# Side-chain changes in a minibinder against Cupin

The site on Cupin poses a problem of mixed chemistry. Aromatic and aliphatic side chains share a stretch of loops and strands with acidic, basic and amide groups, so a binder has to cover greasy surface while accommodating the polar atoms beside it. Every effect on binding described here is a prediction drawn from modeled structures, with nothing measured.

Target: MDFPFLEEKVGNRLFLREFRENVDSDELIWHQDREDRIVTVVEANGWKLQMDNELPVLLKEGSVYSIPAYVYHRVIKGFGRLLVQVEKKT

Starting design, 63 residues: MKDPLKVFEKYKEEFEKIVKNGVKLTDGMQYAALQPELSQKELDEIQEYFVEFREEVNKKYLQ

Modelled complex:
């Protein structure tokens, strides 16, 4: 499995996801998901989230971001690792 | 070595067809269609052309 992140299930529909410091930025592709997601940033330094047709926004530690199902988005590499909590909702 | 703009040109007709059928073209749709052939860096280099093209086509065929 060739995902740009490591993921651990930490609860029902709740996942801890790590993008390593040395991830290849070309693997951080635009995509959409089939479920709504609530993303809580645990650790980020300069990493950004870009939603479809929007400018990138800086991911702030402790902040929460909502990513609706079927909306294209990507993450943009910063410094260090990106660690997020992802809750997948139907 | 591919020219990213020439790769994009191959998809313009398909993108225009989608908009003619009532679907608003977005950056994510253009990236997703081209990412099998171009890297994120190459796509970012030509993103201004994506924006110009989709604004023109969306305006022409949607409202």
């Amino acid at each position: 499995m060739d995902f740009p992140f490591l993921e651990e299930k930490v609860g029902n529909r709740l996942f801890l996801r790590e993008f390593r410091e040395n991830v290849d930025s070309d693997e951080l592709i635009w995509h959409q998901d089939r479920e709504d997601r609530i993303v809580t940033v645990v650790e980020a330094n300069g990493w950004k989230l870009q939603m479809d047709n929007e400018l990138p926004v800086l991911l702030k530690e402790g902040s929460v971001y909502s990513i609706p199902a079927y909306v294209y988005h990507r993450v943009i590499k910063g410094f260090g690792r990106l660690l997020v909590q992802v809750e997948k909702k139907t | 070595m591919k020219d990213p703009l020439k790769v994009f040109e191959k998809y313009k007709e398909e993108f225009e067809k989608i908009v003619k059928n009532g679907v608003k073209l977005t950056d994510g749709m253009q990236y997703a269609a081209l990412q099998p052939e171009l890297s994120q860096k190459e796509l970012d280099e030509i993103q201004e052309y994506f924006v110009e093209f989709r604004e023109e086509v969306n305006k022409k065929y949607l409202q």

At the outset, binder T26, D27 and G28 hydrogen-bond to target D52, with D27 also reaching N53. Along the binder's second helix, M29 and A32 meet target Y72, Y31 meets W30, and Q35 meets I29 and W30. Binder S39, Q40 and K41 lie by target D26, and binder D44 pairs with target R74. Each mutant makes one change to the working design, the best so far, and is compared with it.

## G28→D

Predicted binding is much weaker. Binder G28, in the second helix, hydrogen-bonds to target D52 through its backbone, whereas the mutant has no reliable placement. Aspartate probably crowds this close approach, and it may also repel the target's carboxylate.

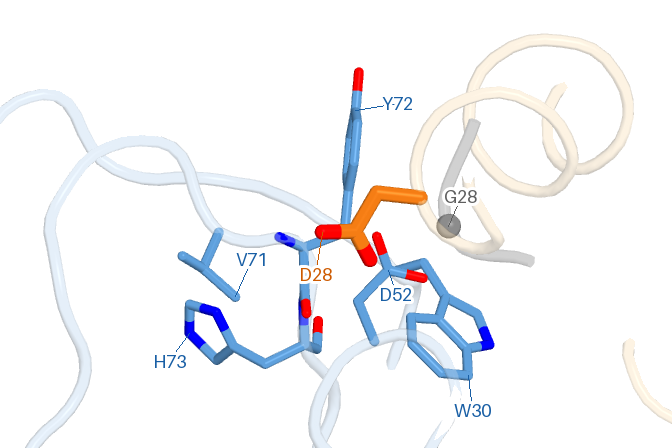
G28→D overlaid on the earlier pose near target W30, D52 and Y72, with the old side chain gray, the new one orange and target residues blue. Dashes in these pictures mark polar contacts in a single prediction; some don't hold up in repeat predictions, and the text doesn't count them.

## M29→E

This change is predicted to be harmless, though it brings no gain. Glutamate rests against target Y72 just as methionine does. Its methylene groups may supply enough nonpolar contact while the charge stays exposed to water. The working design keeps M29.

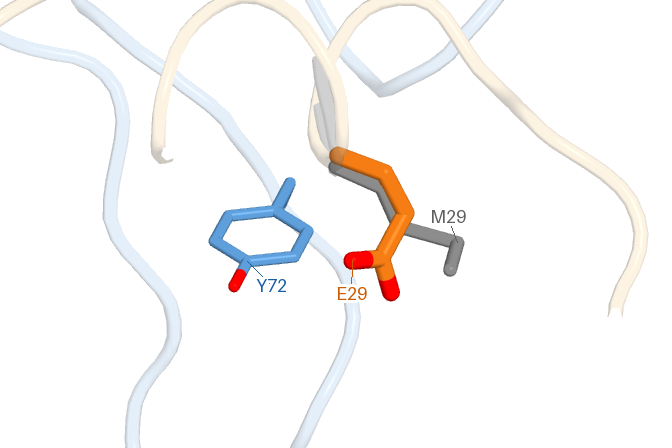
M29→E beside target Y72.

## D44→R

Reversing this charge is predicted to be very harmful. D44, in the binder's third helix, forms a salt bridge with target R74. The mutant cannot be placed with confidence, plausibly because an attractive pair becomes two facing positive charges.

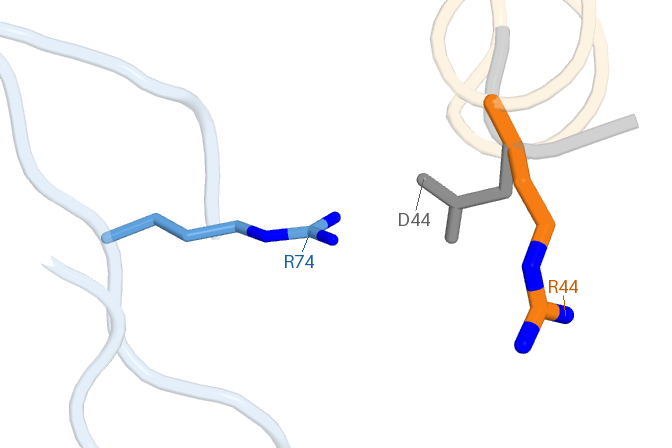
D44→R overlaid on the earlier pose, with target R74.

## Y31→M

With methionine here, predicted binding is far weaker. Binder Y31 lies against the indole of target W30, and the mutant's binding geometry is uncertain. A flexible chain may be a poor substitute for the ring, despite being hydrophobic.

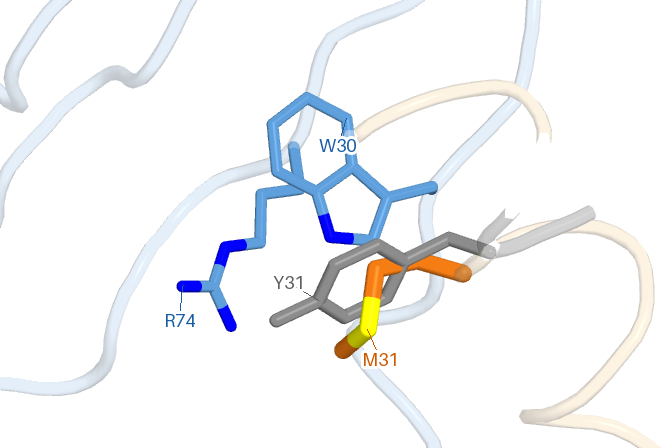
Y31→M with target W30 and R74.

## M29→V

Valine is predicted to be strongly harmful. Methionine reaches target Y72, but this mutant settles into no dependable arrangement. Since glutamate is tolerated, the position seems to need reach more than hydrophobicity. Valine is short, and its β-branch is also awkward in a helix.

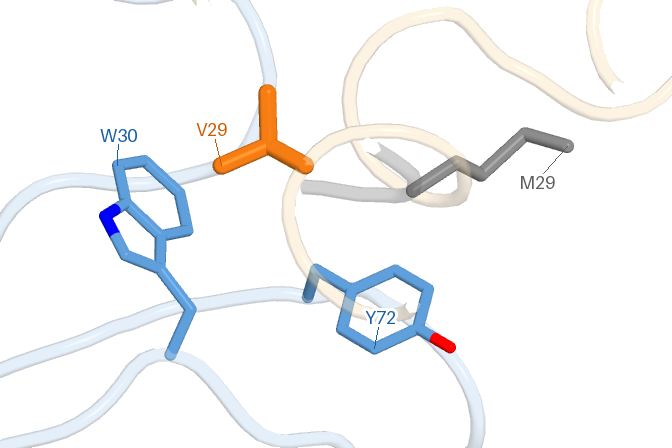
M29→V overlaid on the earlier pose, with target W30 and Y72.

## G28→M

Predicted binding is again much weaker. No trustworthy complex emerges to replace the one in which the G28 backbone bonds to target D52. Methionine is neutral, so charge alone cannot account for both substitutions here. Lack of room is the simpler inference.

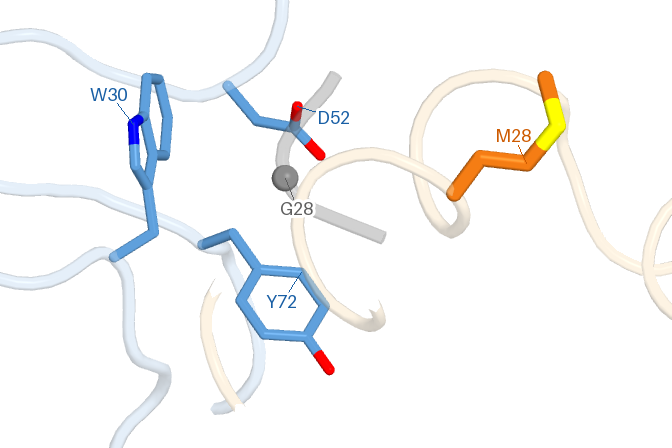
G28→M overlaid on the earlier pose, with target W30, D52 and Y72.

## K41→Y

Predicted binding is stronger. K41, near the start of the third helix, uses its backbone to hydrogen-bond to target D26, whereas tyrosine only grazes that residue. Farther along the helix, binder R54 gains contact with target N53. A small shift in how the helix sits may be responsible, since the local contacts do not explain the gain. Y41 enters the working design.

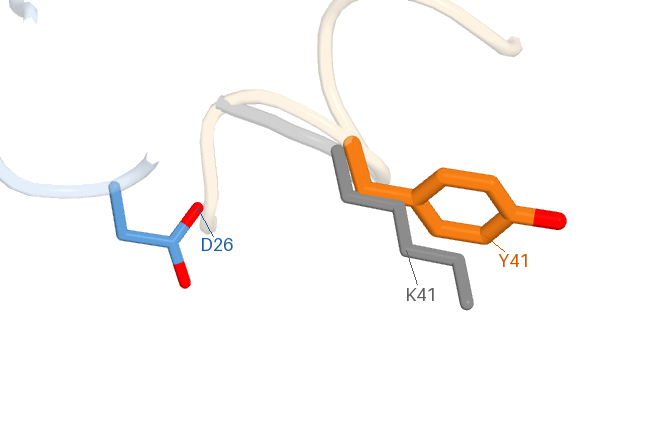
K41→Y beside target D26.

## Y31→V

This mutant's predicted binding is far weaker. Tyrosine's contact with target W30 gives way to an unresolved interface. As with methionine, the aromatic face is lost, and valine's branching may additionally strain the second helix.

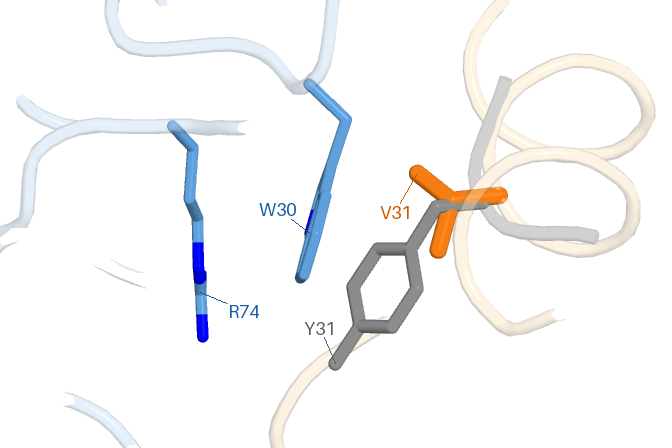
Y31→V with target W30 and R74.

## Q35→Y

The change is predicted to be very harmful. Q35, in the binder's second helix, touches target I29 and hydrogen-bonds to the backbone of target W30. Tyrosine keeps the I29 contact but bonds to the target's D26 backbone instead. Binder D27 picks up target W30, while binder R54 loses target N53. The larger side chain appears to reposition the binder, and its new bond does not seem to replace the old one.

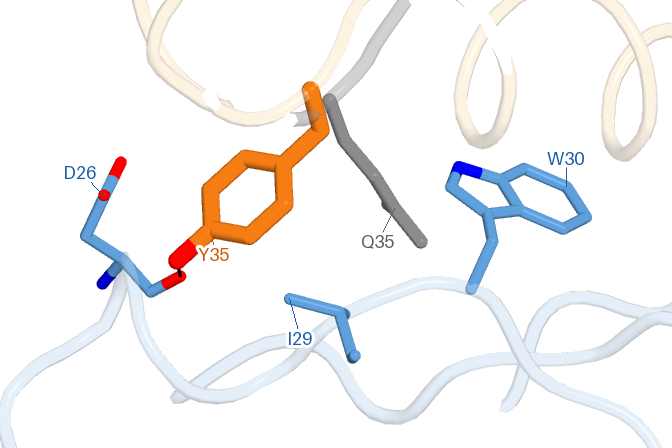
Q35→Y with target D26, I29 and W30.

## Y31→A

Alanine is predicted to be helpful. Its methyl group still touches target W30, and binder Q35 now rests against that residue too. Binder D27 adds contact with target N53, and binder Q47 hydrogen-bonds to target Q50.

The ring is therefore dispensable. Removing it may let the binder sit closer, while methionine and valine perhaps offer neither tyrosine's flat face nor alanine's clearance. A31 joins Y41 in the working design.

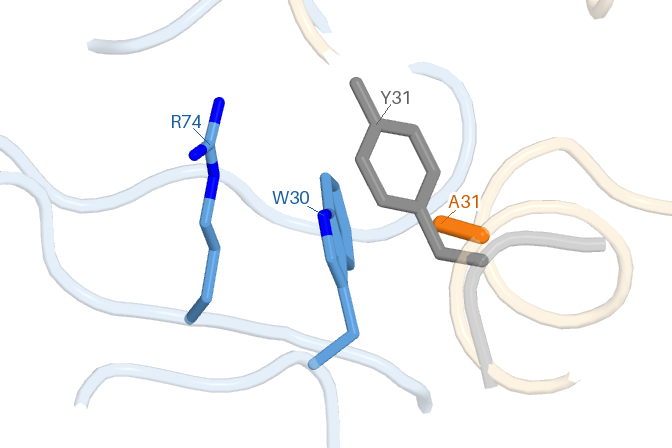
Y31→A with target W30 and R74.

## Q35→M

Predicted binding becomes much weaker. Glutamine now lies against target I29 and W30 while bonding to the W30 backbone, and the mutant has no credible docking arrangement. Methionine has similar length but lacks the amide, which suggests that the hydrogen bond matters.

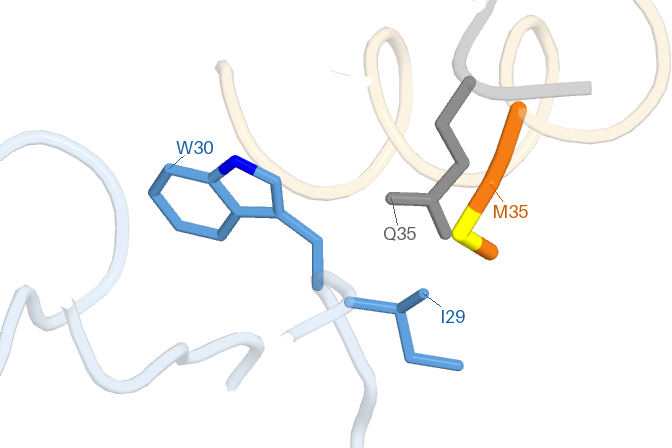
Q35→M with target I29 and W30.

## Q35→F

Phenylalanine, too, is predicted to be severely harmful. Its placement is too uncertain to show what replaces glutamine's contacts with target I29 and W30. The ring adds bulk and cannot hydrogen-bond to the target backbone, and either could be costly.

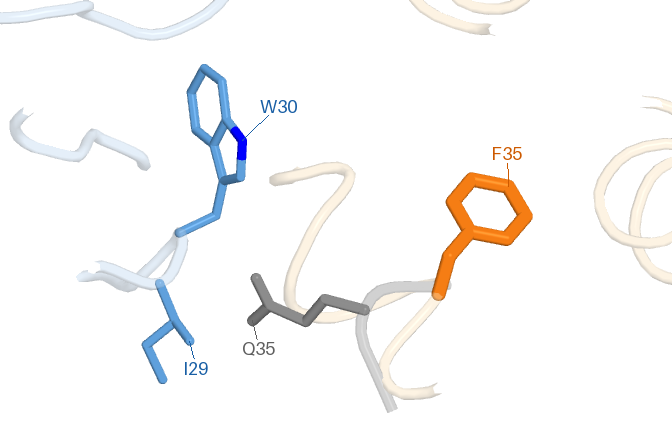
Q35→F overlaid on the earlier pose, with target I29 and W30.

## Q40→D

For this mutant, predicted binding is far weaker. In the working design, Q40 of the third helix bonds to target D26 through its backbone and also hydrogen-bonds to target R74. Aspartate retains the backbone bond and forms a salt bridge with R74.

These contacts look favorable and do not explain the loss. One possibility is that an extra charge near target D26 and binder D44 costs more than the ion pair returns.

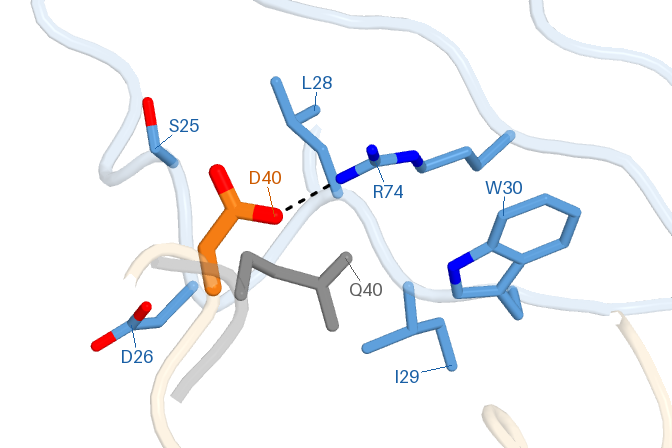
Q40→D with target D26, I29, W30 and R74 among the surrounding residues.

## S39→H

Predicted binding is essentially unchanged. S39, in the loop before the third helix, only brushes target D26. Histidine leans on that residue and hydrogen-bonds to it, and binder Q40 also makes closer contact there. The cost of displacing water may cancel the benefit. S39 stays.

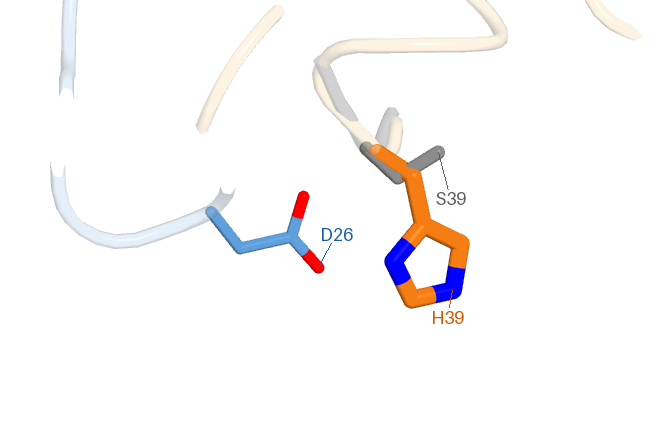
S39→H beside target D26.

## L43→S

Serine is predicted to be highly harmful. L43, in the third helix, makes only glancing contact with target W30, and serine has no persistent contact with the target. So small a difference hardly explains the result. Leucine may instead support the binder's own fold.

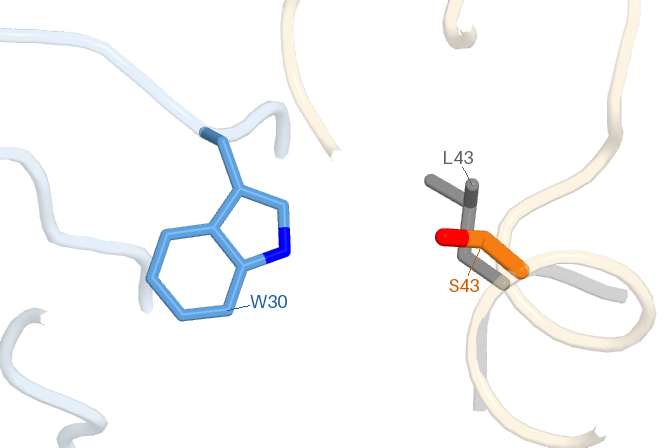
L43→S near target W30.

## Q35→L

Leucine makes predicted binding much weaker. It keeps glutamine's contact with target I29 but loses both the side-chain contact and the backbone bond at target W30. Binder Q40 moves against target D26 and gives up its bond to target R74, while binder Q47 loses target Q50. Every replacement tried at 35 lacks the amide, which probably helps align the wider interface.

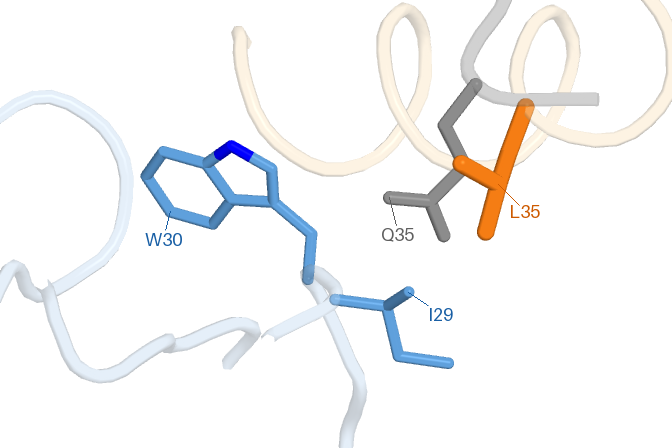
Q35→L with target I29 and W30.

## D27→A

This change is predicted to be strongly harmful. At the start of the second helix, alanine preserves the backbone bonds to target D52 and N53 but loses aspartate's close fit against N53. Binder R54 also leaves target N53, and binder Q47 loses its bond to target Q50. The aspartate side chain seems to organize this polar patch beyond what its backbone can do.

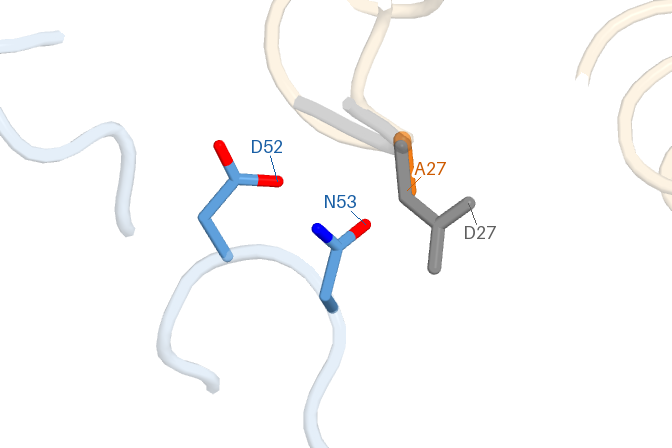
D27→A with target D52 and N53.

## The resulting design

The best design overall carries K41→Y and Y31→A. Its predicted binding is much stronger than that of the start, and its interface is modeled with confidence.

Final sequence: MKDPLKVFEKYKEEFEKIVKNGVKLTDGMQAAALQPELSQYELDEIQEYFVEFREEVNKKYLQ

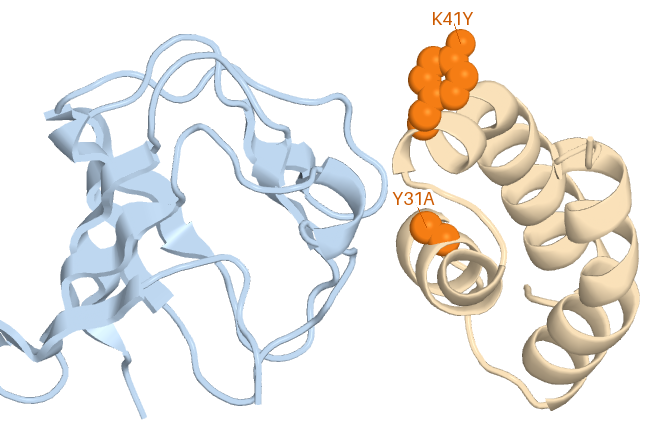
The whole final complex, with the target pale blue, the binder pale orange and side chains that differ from the start as orange spheres.

## What this target wants

The predictions favor a close backbone approach to target D52 and N53 by binder T26, D27 and G28, with aspartate kept at 27 and glycine at 28. Against target Y72, beside binder A32, position 29 accepts a long unbranched side chain, methionine or glutamate, but not valine.

At target W30, the preferred pairing is alanine at binder 31 and glutamine at 35, whose amide reaches the target backbone. Tyrosine is workable at 31, while methionine and valine are disfavored. Aromatic and aliphatic replacements at 35 are best avoided.

Along the third helix, the models favor acidic D44 and neutral Q40 facing target R74, with Q47 and R54 supplying polar contacts to target Q50 and N53. Arginine at 44, aspartate at 40 and serine at 43 all carry large predicted costs. Tyrosine at 41 and leucine at 43 are preferred despite scant direct contact, while 39 takes serine or histidine about equally well. An added hydrogen bond or salt bridge does not by itself strengthen predicted binding at this site.